Engineer: The target is protein ninG: MRKITRKGLVKKLDKVFSLYIRQRYKDNEIVQCVTCGTRKHWKEVDAGHFVSRKHYATRWSSENVHVQCKYCNGFKAGQNYLMGKYIDRTYGEGKADELIQESRQIKKFSNEDLKEMIEYYKELI

The starting design is a 77-residue minibinder: SVLGEGFQSYSKRDRKQAKVLIKRYQNGQYSTAVAYFLIEQLESPRLREAMREWVEEYKREHGRARDRDRERERRRQ

Predicted complex (target, then binder):
Amino acid sequence: MRKITRKGLVKKLDKVFSLYIRQRYKDNEIVQCVTCGTRKHWKEVDAGHFVSRKHYATRWSSENVHVQCKYCNGFKAGQNYLMGKYIDRTYGEGKADELIQESRQIKKFSNEDLKEMIEYYKELI
Amino acid sequence: SVLGEGFQSYSKRDRKQAKVLIKRYQNGQYSTAVAYFLIEQLESPRLREAMREWVEEYKREHGRARDRDRERERRRQ
Repeated sequence: MRKITRKGLVKKLDKVFSLYIRQRYKDNEIVQCVTCGTRKHWKEVDAGHFVSRKHYATRWSSENVHVQCKYCNGFKAGQNYLMGKYIDRTYGEGKADELIQESRQIKKFSNEDLKEMIEYYKELI
Repeated sequence: SVLGEGFQSYSKRDRKQAKVLIKRYQNGQYSTAVAYFLIEQLESPRLREAMREWVEEYKREHGRARDRDRERERRRQ
């Protein structure tokens, strides 16, 4: 059995997932904040969560997490209203509400699940 | 099959990820729970449905052998 802790696996998955989210729609290394539209280098942005990261059911769901400039994600507390509107425009009406409902489920990822998810997102980068 | 006729109509991203998912699930590298989670990360709803059906069929035909292999590997670690 590998001796890496669950907390260490969560940190590694968070890192790999953030790298995937910030880069998945880049054009010549440039990405656009989905809540204010500012254009930044992908290294200068955050992977902003619509439903909070504390909810494991949606923490690594690609529909819940989008590029935000540090101002929108930090100072403006993620701009949750605008994020929900973006999600509904992108995936269809009612999707933001579905994510909120999904997040209320208690989902436990085993250490093996976390390792498998790490490998998945690493392939996407 | 999901890789058959119509597969090329999906985006390059969805096609790549579906192939990786199929390969790794068949090789026992993903649990069924993880496979269902990862299917929901595909962008095309039609591809998501096709992949769910594929996993159900594959699990029905090969699932017992795959589960035994994963269980043996876990015990060795």

Where do they meet?

Analyst: The binder sits against a largely helical patch of the target, where Trp60, Phe109, Met117, Tyr120 and Leu124 lie among the acidic Asp113, Glu116 and Glu123. All structures and effects on binding here are computed, not measured. Each step is compared with the incumbent, the best design so far.

Engineer: The binder's Val34, in helix 2, rests against the target's Asp113 and Glu116. Does V34K disrupt association?

Analyst: Yes, severely, by prediction. No reliable bound arrangement emerges. Despite its acidic neighbours, this spot may suit a compact, nonpolar side chain.

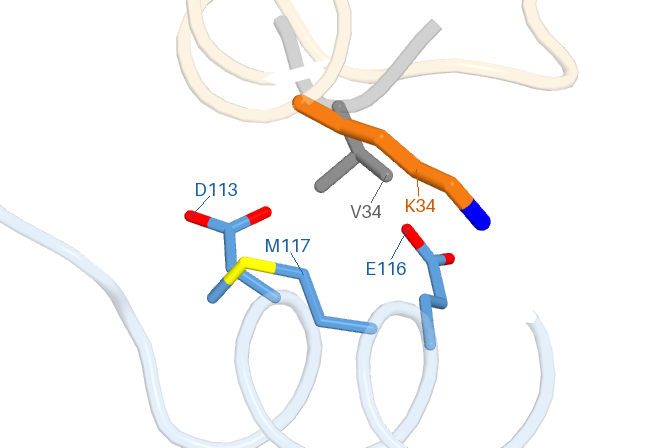
V34K beside the target's Asp113, Glu116 and Met117, with the old side chain gray, the new one orange and target residues blue. These views use one predicted model apiece and draw its polar contacts as dashes; the discussion ignores those that don't recur across predictions.

Engineer: Phe37, in the same helix, contacts the target's Trp60, Phe109 and Met117. What would you expect from F37L?

Analyst: Expect much weaker binding. The complex cannot be modelled with confidence. Leucine is hydrophobic too, but probably cannot fill this aromatic cluster as a ring does.

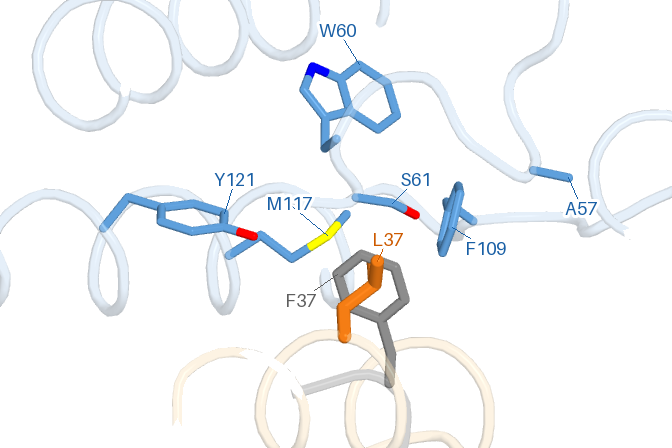
F37L among the target's Trp60, Phe109 and Met117.

Engineer: The binder's Leu21, in helix 1, makes no consistent target contact. Is L21I a gain, a loss or neutral?

Analyst: A predicted gain, and it becomes the incumbent. Ile21 meets the target's Tyr120, perhaps because branching nearer the backbone puts nonpolar surface against the ring.

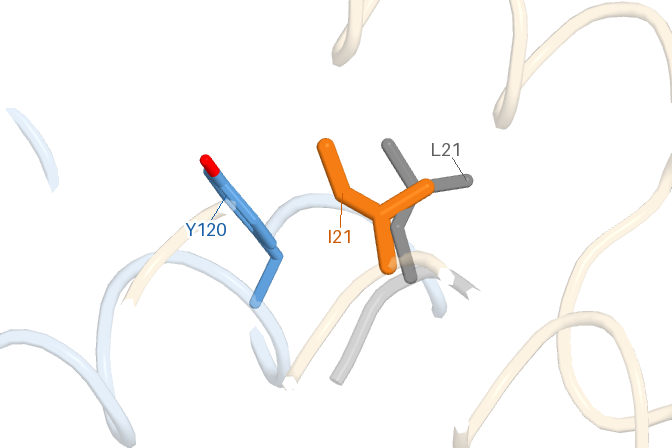
L21I beside the target's Tyr120.

Engineer: Gln17, in helix 1, now hydrogen-bonds to the target's Tyr20 and touches Tyr120 and Leu124. Does Q17R disrupt association?

Analyst: Yes, predicted binding weakens. Arg17 keeps those contacts, and binder Gln41 reaches target Ser61, but binder Arg13 loses its hydrogen bond to the backbone of target Arg24. A positive charge may sit poorly here.

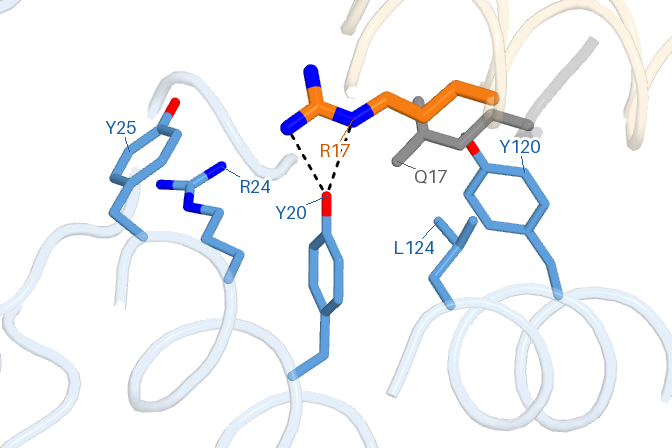
Q17R with the target's Tyr20, Arg24, Tyr120 and Leu124.

Engineer: The binder's Lys16 touches target Leu124, while its Ile21 and Leu38 touch target Tyr120. What would you expect from K16V, I21V and L38W together?

Analyst: Expect far weaker binding, with no dependable placement on the target. Tryptophan may crowd Tyr120, but the blame cannot be assigned to one replacement.

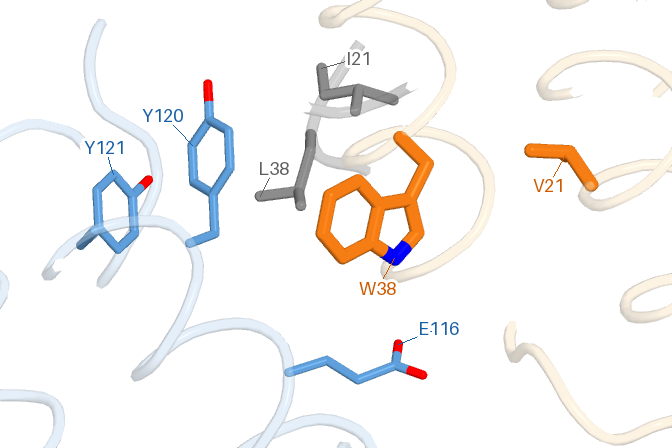
L38W and I21V near the target's Glu116, Tyr120 and Tyr121.

Engineer: Back to binder Val34, against the target's Asp113 and Glu116. How would you label V34R?

Analyst: A large predicted loss. As with lysine, no convincing complex forms, suggesting that possible salt bridges cannot make up for valine's fit.

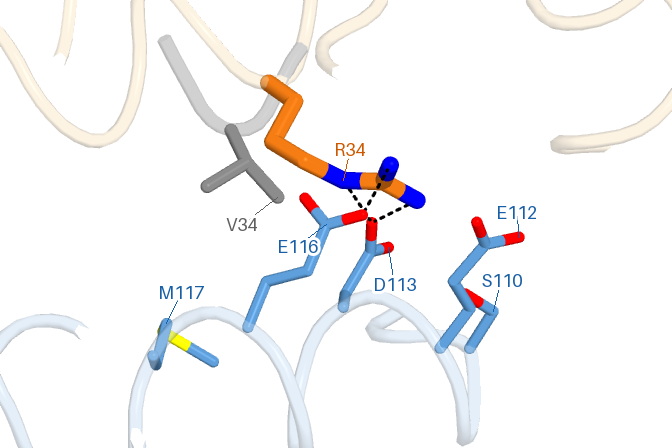
V34R near the target's Asp113, Glu116 and Met117.

Engineer: Binder Ile21 touches target Tyr120, Phe37 sits in the aromatic cluster, and the binder's loop residue Glu43 hydrogen-bonds to target Tyr25. Does combining I21A, F37D and E43Q disrupt association?

Analyst: Yes, predicted binding falls sharply, and the binder's position is uncertain. Burying aspartate among hydrophobic residues is a plausible cause, though this step does not isolate it.

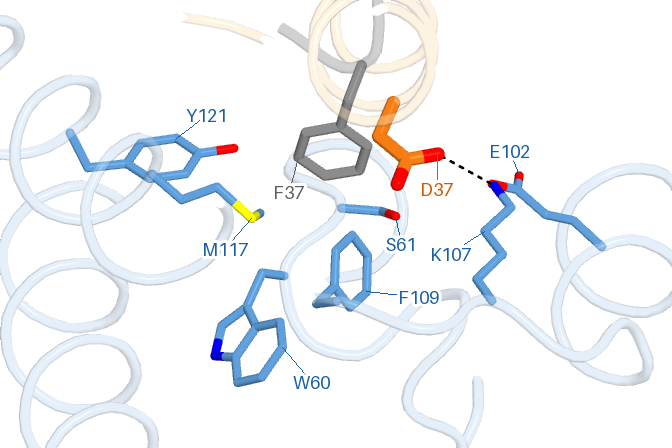
F37D among the target's Trp60, Phe109 and Met117.

Engineer: Leu38, in binder helix 2, lies against target Tyr120. What should I expect from L38F?

Analyst: Expect much weaker binding. Phe38 touches both Met117 and Tyr120 on the target, but binder Ile21 loses Tyr120, and binder Ser31 and Val34 lose contacts with target Glu116. The larger ring probably pushes its neighbours off the surface.

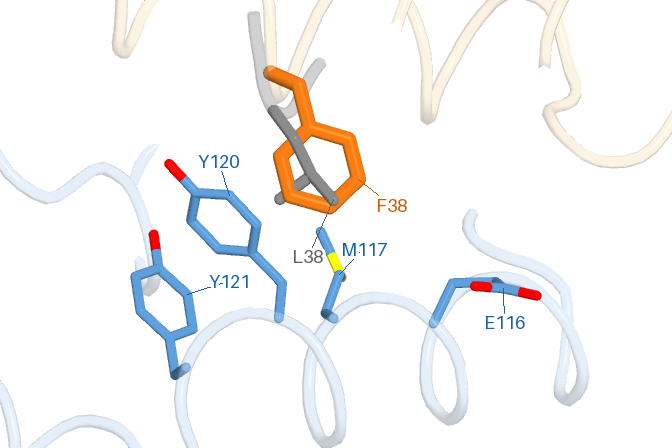
L38F with the target's Glu116, Met117 and Tyr120.

Engineer: Binder Gln17 bonds to the target's Tyr20 and touches Tyr120 and Leu124. Is Q17M a gain, a loss or neutral?

Analyst: About neutral by prediction, so the incumbent stays. Met17 gives up the hydrogen bond, keeps the other contacts and adds target Glu123. Nearby, binder Arg13 shifts from target Tyr25 to Leu124, while binder Lys16 and Val20 lose some packing. The changes may cancel.

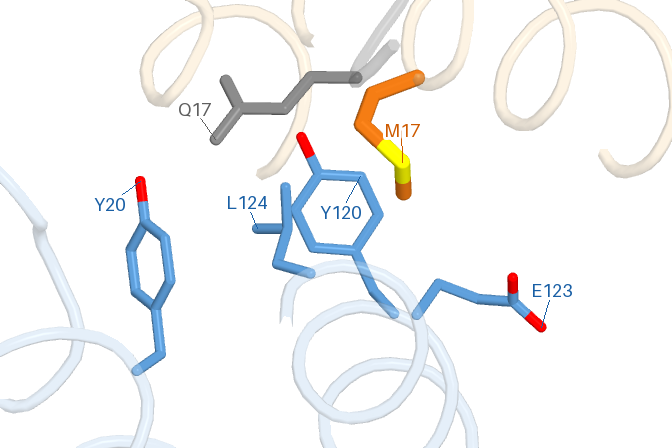
Q17M with the target's Tyr20, Tyr120, Glu123 and Leu124.

Engineer: Does V34Y, replacing the valine against the target's Asp113 and Glu116, disrupt association?

Analyst: Yes, modelled binding is far weaker. Tyr34 hydrogen-bonds to the backbone of target Glu116 and leans on that residue and Met117, but the binder sits differently. The ring is probably too bulky for the original fit.

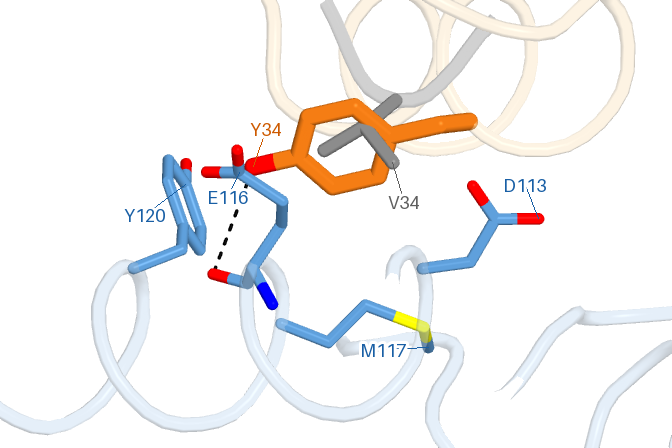
V34Y near the target's Asp113, Glu116 and Met117.

Engineer: The binder's Arg24 and Arg48 form salt bridges with target Glu123 and Glu63 respectively, and its Gln41 hydrogen-bonds to target Ser62. What would you expect from R24V, Q41Y and R48N?

Analyst: Expect far weaker binding. No trustworthy complex emerges. Removing several polar links together is probably costly, though their shares are unknown.

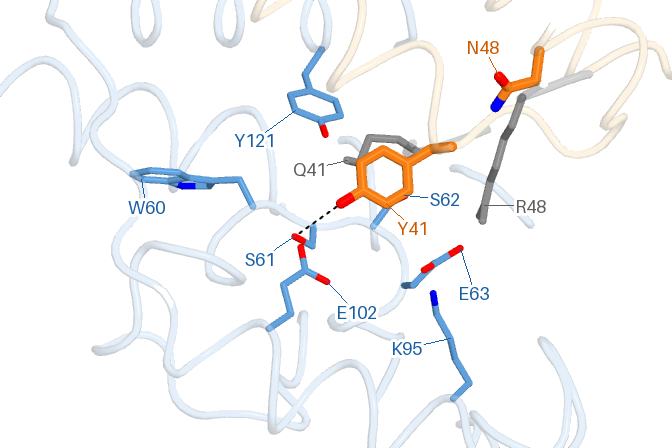
Q41Y and R48N near the target's Ser62, Glu63 and Lys95.

Engineer: Gly28, in the loop after binder helix 1, has no lasting target contact. How would you label G28S?

Analyst: A predicted gain, carried forward. Ser28 has no lasting contact either, so the interface does not explain it. Serine may make the loop less flexible.

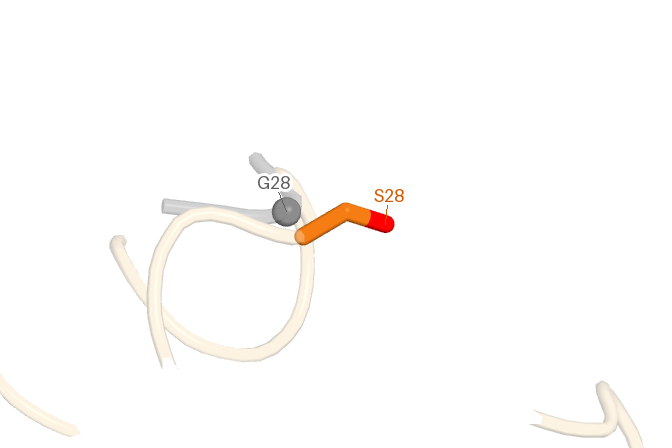
G28S, with no target residue close enough to draw.

Engineer: Ala33, in binder helix 2, also lacks a consistent target contact. Does A33S disrupt association?

Analyst: No, association is predicted to improve, and Ser33 joins the incumbent. It makes no stable contact that would explain why.

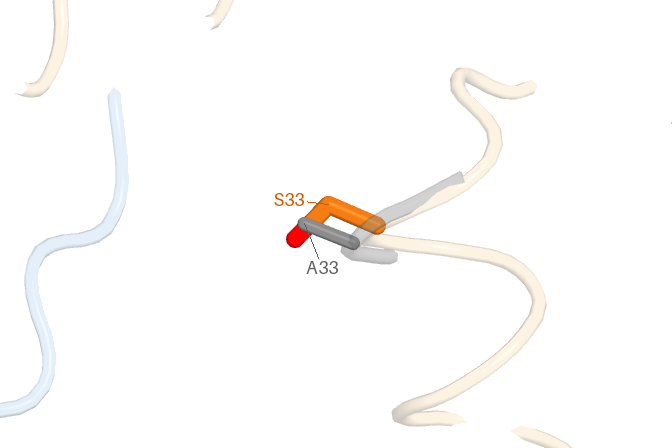
A33S, with no target residue close enough to draw.

Engineer: The binder's loop residue Gln29 only grazes target Glu116. What would you expect from Q29E?

Analyst: Expect roughly unchanged binding, so Gln29 stays. Glutamate also just brushes Glu116, probably too lightly for the like charges to matter.

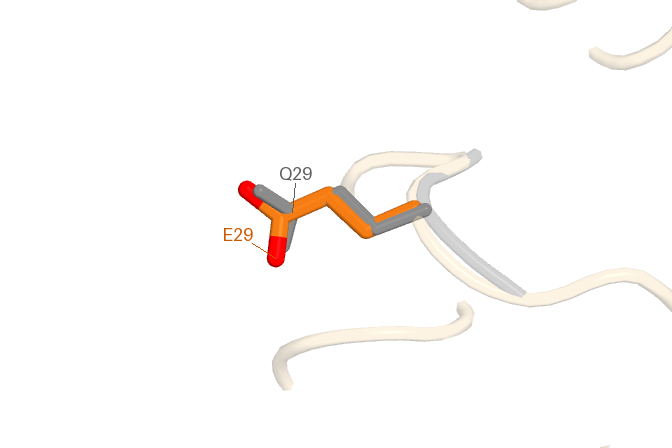
Q29E, with no target residue close enough to draw.

Engineer: Binder Val34 still rests on the target's Asp113 and Glu116. Is V34S a gain, a loss or neutral?

Analyst: A large predicted loss. Ser34 hydrogen-bonds to both acids, and binder Ser31 and Arg74 gain polar links, while binder Gln17 loses a hydrogen bond to target Tyr120 and binder Glu43 stops packing against target Tyr25. The new bonds apparently cannot replace valine's snug nonpolar shape.

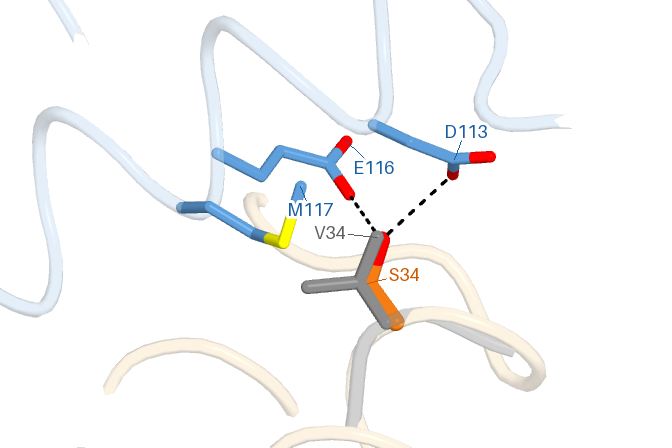
V34S beside the target's Asp113, Glu116 and Met117.

Engineer: Binder Lys23 forms a salt bridge with target Glu123. In the binder's loop, Gln29 grazes target Glu116, and Tyr30 lies against target Glu116 and Tyr120. Does combining K23R, Q29W and Y30L disrupt association?

Analyst: No, predicted binding improves, and all are kept. Arg23 retains the bridge, while Trp29 and Leu30 only skim Glu116. Binder Arg24 now lies against target Glu119 and Tyr120, perhaps using room left by Tyr30, and binder Lys16 bonds to the backbone of target Leu124. Binder Arg13, Gln17 and Val34 give up some contact. No single replacement can take the credit.

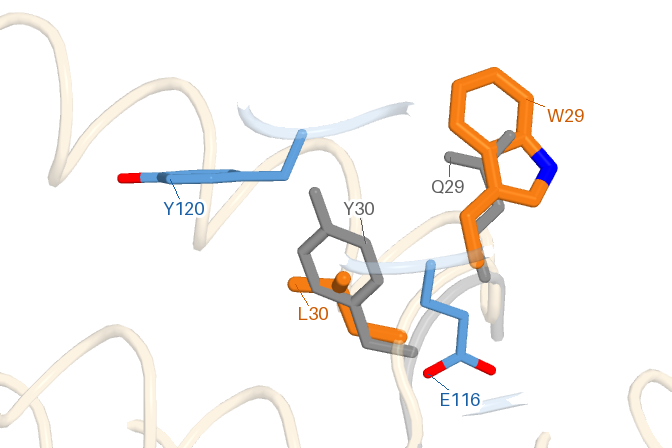
Y30L and Q29W near the target's Glu116 and Tyr120.

Engineer: Which design is best overall?

Analyst: The one carrying L21I, K23R, G28S, Q29W, Y30L and A33S: SVLGEGFQSYSKRDRKQAKVIIRRYQNSWLSTSVAYFLIEQLESPRLREAMREWVEEYKREHGRARDRDRERERRRQ

It is predicted to bind far better than the start, with a confidently modelled interface.

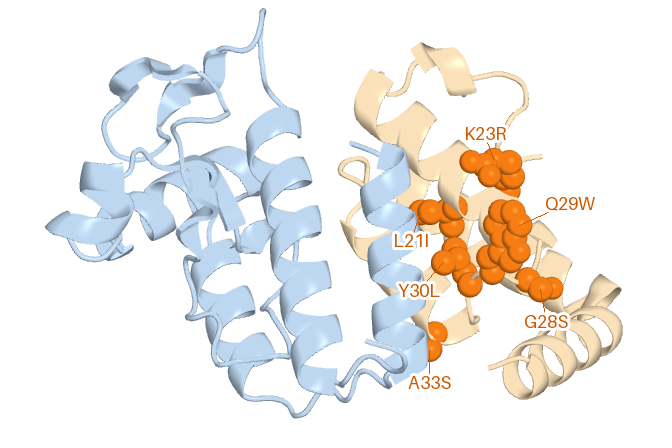
The whole final complex, with the target pale blue, the binder pale orange and side chains that differ from the start as orange spheres.

Engineer: What does this target want from a binder?

Analyst: The predictions favor a closely fitted nonpolar core. That means an aromatic Phe37 against the target's Trp60, Phe109 and Met117, aliphatic Ile21 and Leu38 against its Tyr120, and a compact Val34 against its Asp113.

Around that core, the favored design keeps polar links. Binder Arg23 and Arg24 pair with target Glu123, and binder Arg70 with target Glu116. Binder Gln17, Gln41 and Glu43 hydrogen-bond to target Tyr20, Ser62 and Tyr25 respectively, though methionine is tolerated at 17. Serines are favored at binder positions 28 and 33 despite making no consistent contact.

The predictions disfavor long charged, bulky or small polar side chains at binder position 34, losing the ring at 37, adding one at 38, arginine at 17, and stripping several polar links at once.